How does a small protein grip a surface where greasy side chains sit among negative charges? On the chemotaxis protein CheX from a Chloroflexota bacterium, this site mixes methionine, cysteine, valine and phenylalanine with several acidic residues. A binder has to cover the nonpolar patches without stranding those charges away from water or a partner.

Target sequence: MKAEFVNAFLTPALDVWKKELGQDLTYNGAHSMSGTFTTEDLTAIIGVTGGLKGNVFYELSNATALAVAGVMCGTTFEELDEVGMSAIGELANIITGNATIELAAAQYVCDISPPVLLSRGAHISVTNPQIRASFESAIGAMSIRIGLTEAAARQAA

Starting minibinder: SKTPVEVLKELLRMYFRGKSKEAIEEYGAKEFKTFNREQLRELLKMIQNISKTIREEFQFLIRLVKSLL

Here is the predicted structure of the unmutated complex.
């Protein structure tokens, strides 16, 4: 996986976190990952198609997800209901949408799917390489797991 | 009767489900008229402090609450 695919998410993550949540987000580095993994307490999954294909996973602990949903919705959550989960999905959608602008500037024109929310850990099995970018803020940590590859039929398109 | 928090969460639920601006406004107009001034101020504070993207979409609700104060 090319580093530019991961780099396209870094500035959008920092900018969106600040604009939507009023919080500074600190990037803590990235690590190559492969094979099967278990998701965190809450995961937003966005599919990517077009010039690149694959998935992007936004992973939060339950405590972080409650804090983020609370800021987004202007109220306190004791547990994540449909509204709280939808707010997390909206945040993921905004970050990924801005990242696709960065990817288009790098000559990868992509479309994204609506987010899918997992409210507890799931066993995910993938065969393609992934990179996990880690971030933290005053209201909690977040990671972005990126598994994007160039479309196989590039010359046929 | 509903609280300001309950009404806010329903407005957000309608928004996330993709309901039209007209449907959201109609619901808001109906529920806000049942609120006293303290409840309207509480609701206004909450709406003005939600995330930027949603708040921009909810400007018509902010104007409606202010018109009732």

All structures and binding effects here, however plausible, are computed rather than measured.

The 69-residue binder starts with its first helix against target residues including C73, E82 and V83, while a loop and the start of its fourth helix meet target E20 and M72. Each mutant is compared with the working design, the best so far.

## Mutant 1: R17D and T53Y

What happens with R17D in helix 1 and T53Y in helix 4?

Prediction: Affinity falls sharply. Binder position 17 loses its salt bridge to target E82, and position 53 loses its hydrogen bonds to target E20, though it still touches I94. The binder docks differently, and either edit could be responsible.

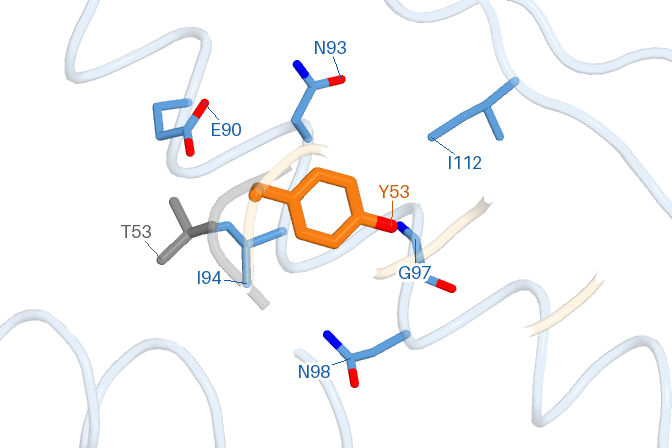
T53Y near target E90, N93 and I94, with the old binder overlaid on the new pose (old side chain gray, new orange, target blue). These views use one predicted model apiece and draw its polar contacts as dashes; the description keeps to bonds found in a majority of the models.

## Mutant 2: I50R

How does I50R fare in the binder's loop?

Prediction: Binding is expected to weaken greatly. Isoleucine rests against target C73, whereas arginine touches target N93 and pairs with E90 in a different pose. A new salt bridge apparently cannot make up for the original fit.

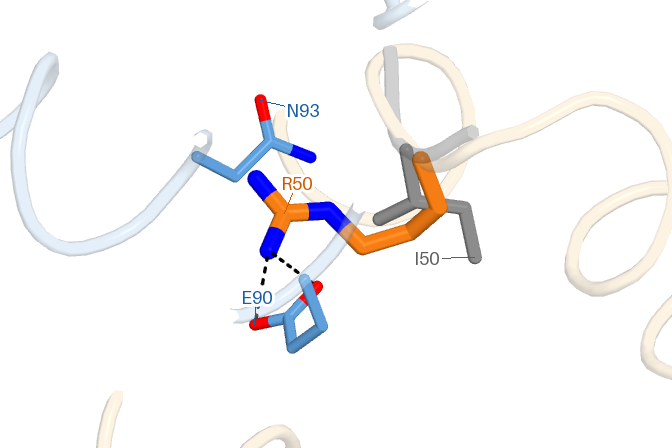
I50R with target E90 and N93, the old binder overlaid on the new pose.

## Mutant 3: R13H and N49M

What about R13H in helix 1 with N49M in helix 3?

Prediction: The model finds binding far less likely. The binder shifts, and position 13 trades its salt bridge with target E82 for a hydrogen bond to E20. Position 49, formerly grazing target V71 and G74, lands on A104 and V109.

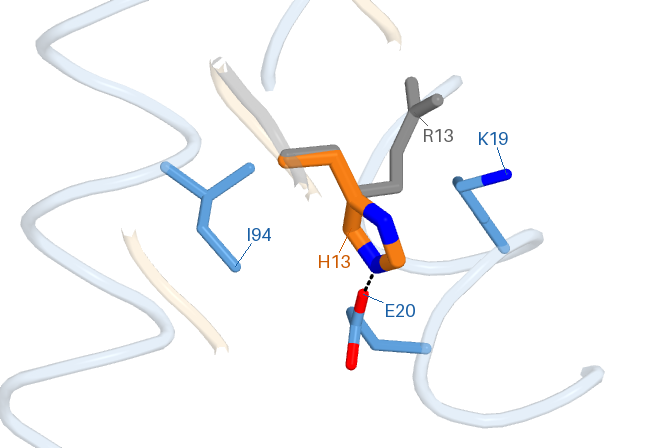
R13H with target K19, E20 and I94, the old binder overlaid on the new pose.

## Mutant 4: L8H

What does L8H do in helix 1?

Prediction: Affinity rises. Leucine only brushes target C73 and G74, but histidine hydrogen-bonds to the C73 backbone and leans on T75. A polar ring seems well suited to this spot. Binder S51 also gains a hydrogen bond to the target's M72 backbone. L8H joins the working design.

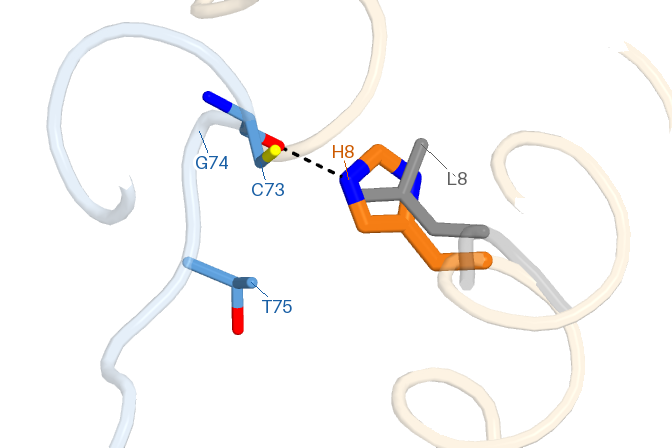
L8H beside target C73, G74 and T75.

## Mutant 5: H8Q

How does glutamine compare there, in H8Q?

Prediction: Modelled binding is much weaker. Glutamine keeps the hydrogen bond to target C73 but loses the T75 packing, and binder S51's extra bond disappears. Histidine's shape probably matters alongside its polarity.

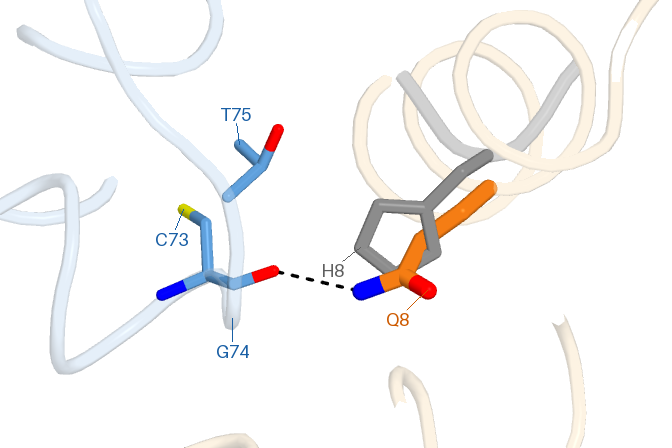
H8Q beside target C73, G74 and T75.

## Mutant 6: K9Y

What follows from K9Y, one position along?

Prediction: Affinity drops steeply. Lysine lies against target F77 and forms a salt bridge with D81. With tyrosine, the binder cannot be placed reliably, perhaps because a bulky neutral ring cannot do both jobs.

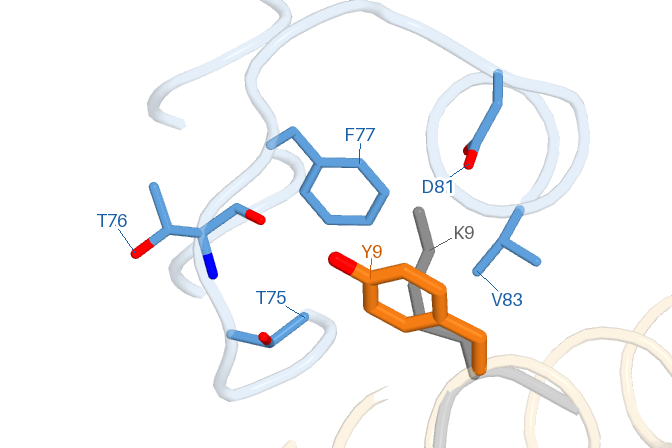
K9Y overlaid on the earlier pose, near target F77 and D81.

## Mutant 7: L12K and R13L

What if helix 1 takes L12K and R13L?

Prediction: The pair is expected to be severely damaging. Binder L12 normally covers target C73 and V83, and R13 meets E82 and V83. The mutant has no dependable pose, plausibly because charged and greasy side chains have traded places.

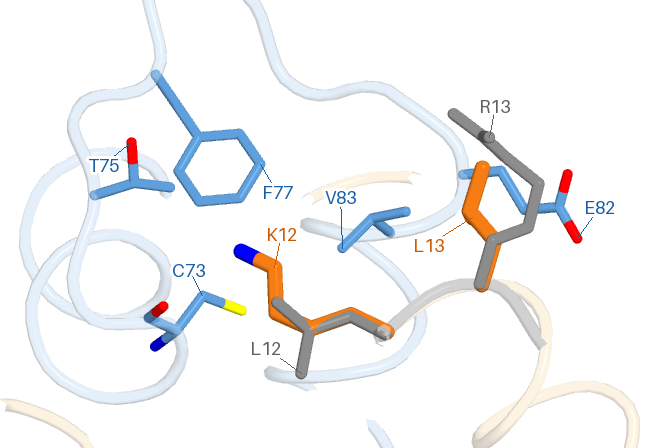
L12K and R13L overlaid on the earlier pose, near target C73, E82 and V83.

## Mutant 8: F16Y

What does an added hydroxyl, F16Y, do to helix 1?

Prediction: Computed affinity falls a long way. Both rings contact target V83, S86, A87 and E90, but binder S51 loses its extra bond and T53 leaves target I94. The hydroxyl may nudge the binder out of position.

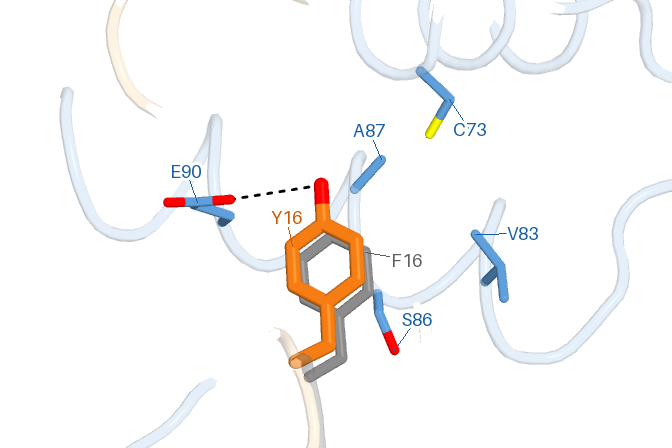
F16Y against target V83, S86, A87 and E90.

## Mutant 9: L12M and I50Q

How do L12M in helix 1 and I50Q in the loop combine?

Prediction: Binding becomes far less likely. Glutamine contacts target C73, which I50 only skims in the working design, but position 12 loses target V83. Binder H8's packing and S51's extra bond also go. Neither edit can be singled out.

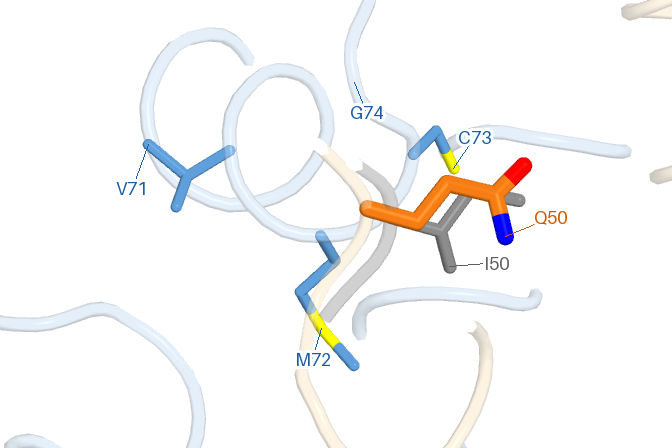
I50Q beside target V71, M72, C73 and G74.

## Mutant 10: H8F and R13Q

What comes of H8F with R13Q in helix 1?

Prediction: Binding is expected to weaken drastically, and no clear pose emerges. Phenylalanine cannot make histidine's hydrogen bond to target C73, and glutamine removes a positive charge near target E82. Either loss might matter.

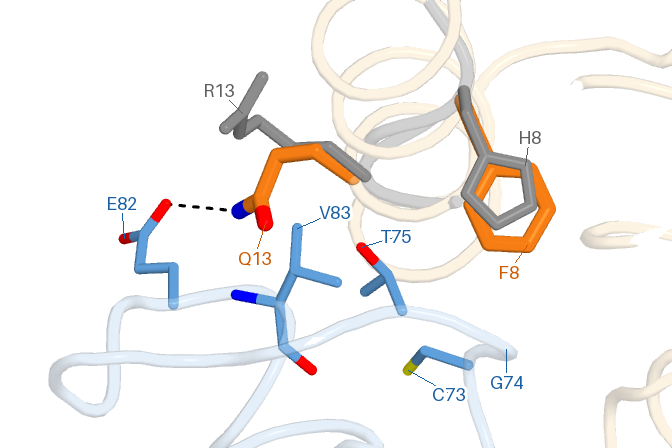
H8F and R13Q with target C73, T75, E82 and V83.

## Mutant 11: I50G and K52F

What about I50G in the loop with K52F in helix 4?

Prediction: Affinity falls heavily. Position 52 goes from brushing target K19 and E20 to resting on M72, while position 50 stays marginal. Binder H8's packing and S51's extra bond are lost, possibly because glycine loosens the loop.

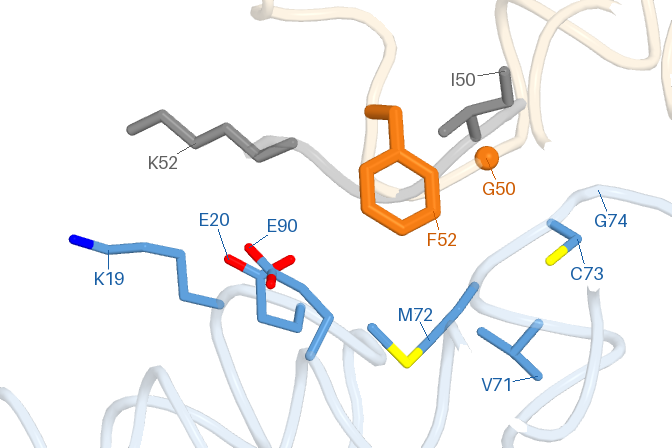
I50G and K52F near target K19, E20, M72 and C73.

## Mutant 12: F16H and T53I

How does the binder respond to F16H in helix 1 and T53I in helix 4?

Prediction: By the model, it is much less likely to bind, and its placement is uncertain. Histidine adds polarity where phenylalanine covered target V83 and A87, and isoleucine lacks threonine's hydroxyl for target E20. Both could contribute.

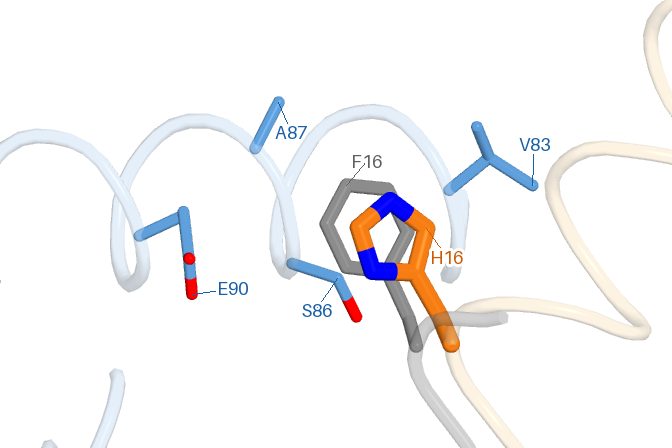
F16H with target V83, S86, A87 and E90.

## Mutant 13: I50M and K52F

What about I50M alongside K52F?

Prediction: The pair is expected to strengthen binding. Two glancing contacts become firm: methionine settles on target C73, and phenylalanine lies against target K19 while its backbone hydrogen-bonds to E20. Binder S51's extra bond is lost, so it seems dispensable. Methionine clearly outdoes glycine beside F52, but neither edit is tested alone. Both enter the working design.

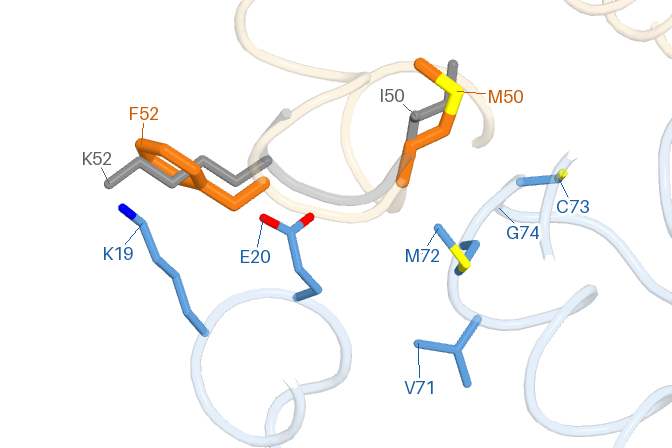
I50M and K52F near target K19, E20, M72 and C73.

## Mutant 14: E57R and L61V

What do E57R and L61V do further along helix 4?

Prediction: Modelled affinity drops sharply. Neither position holds a lasting target contact before or after. Binder R13 loses its packing against target E82, but the contacts do not show why.

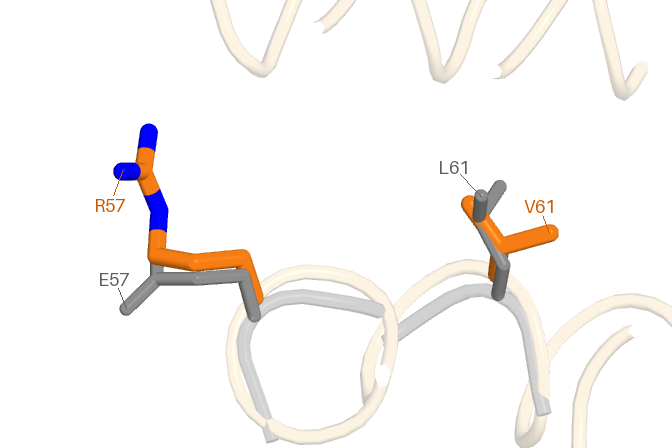
E57R and L61V, with no target residue near enough to draw.

## Mutant 15: E57R

And E57R by itself?

Prediction: It is expected to be very damaging. The pose changes, although neither side chain steadily touches the target. Contacts leave this unexplained, though the charge reversal may alter how the binder orients.

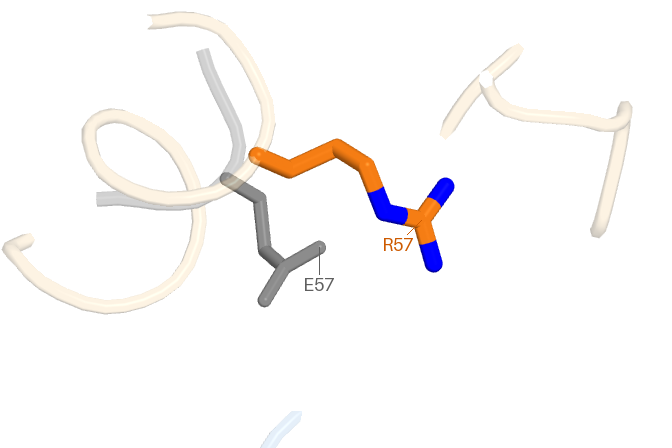
E57R, the old binder overlaid on the new pose, with no target residue nearby.

## Mutant 16: Q48E

What is the effect of Q48E in helix 3?

Prediction: The edit is tolerated, with computed affinity about unchanged. Neither side chain has a stable target contact, which may explain the indifference. The working design keeps Q48.

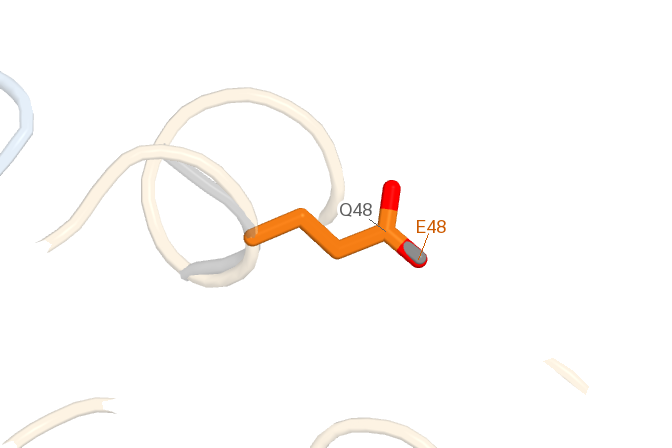
Q48E, with no target residue close enough to show.

## What CheX wants from a binder

The best design is mutant 13, carrying L8H, I50M and K52F. It has a confidently modelled interface and is predicted to bind far better than the start.

Final sequence: SKTPVEVHKELLRMYFRGKSKEAIEEYGAKEFKTFNREQLRELLKMIQNMSFTIREEFQFLIRLVKSLL

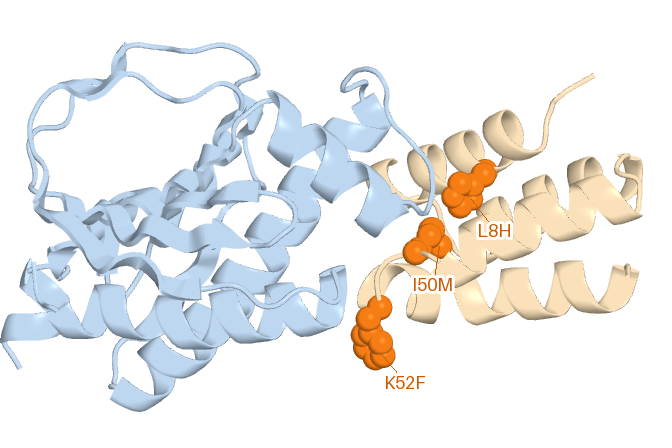
The final complex, target pale blue and binder pale orange, with L8H, I50M and K52F as orange spheres.

Along helix 1, the predictions favor nonpolar L12 and F16 over target V83, with positive K9 facing target D81 and positive R13 and R17 facing target E82. Position 8 does best with histidine, which both bonds to the target's C73 backbone and touches T75.

Around the loop, they favor M50 and F52 together, against target C73 and K19. The small hydroxyl side chains of binder S51 and T53 hydrogen-bond to target E20, and binder I54 covers target M72.

The predictions argue against glutamine at 8, tyrosine at 9 or 16, and arginine at 50 or 57, even though 57 lies outside the interface. Removing helix 1's arginines, replacing L12 or T53, or putting glycine at 50 also looks risky, though that evidence comes from paired edits.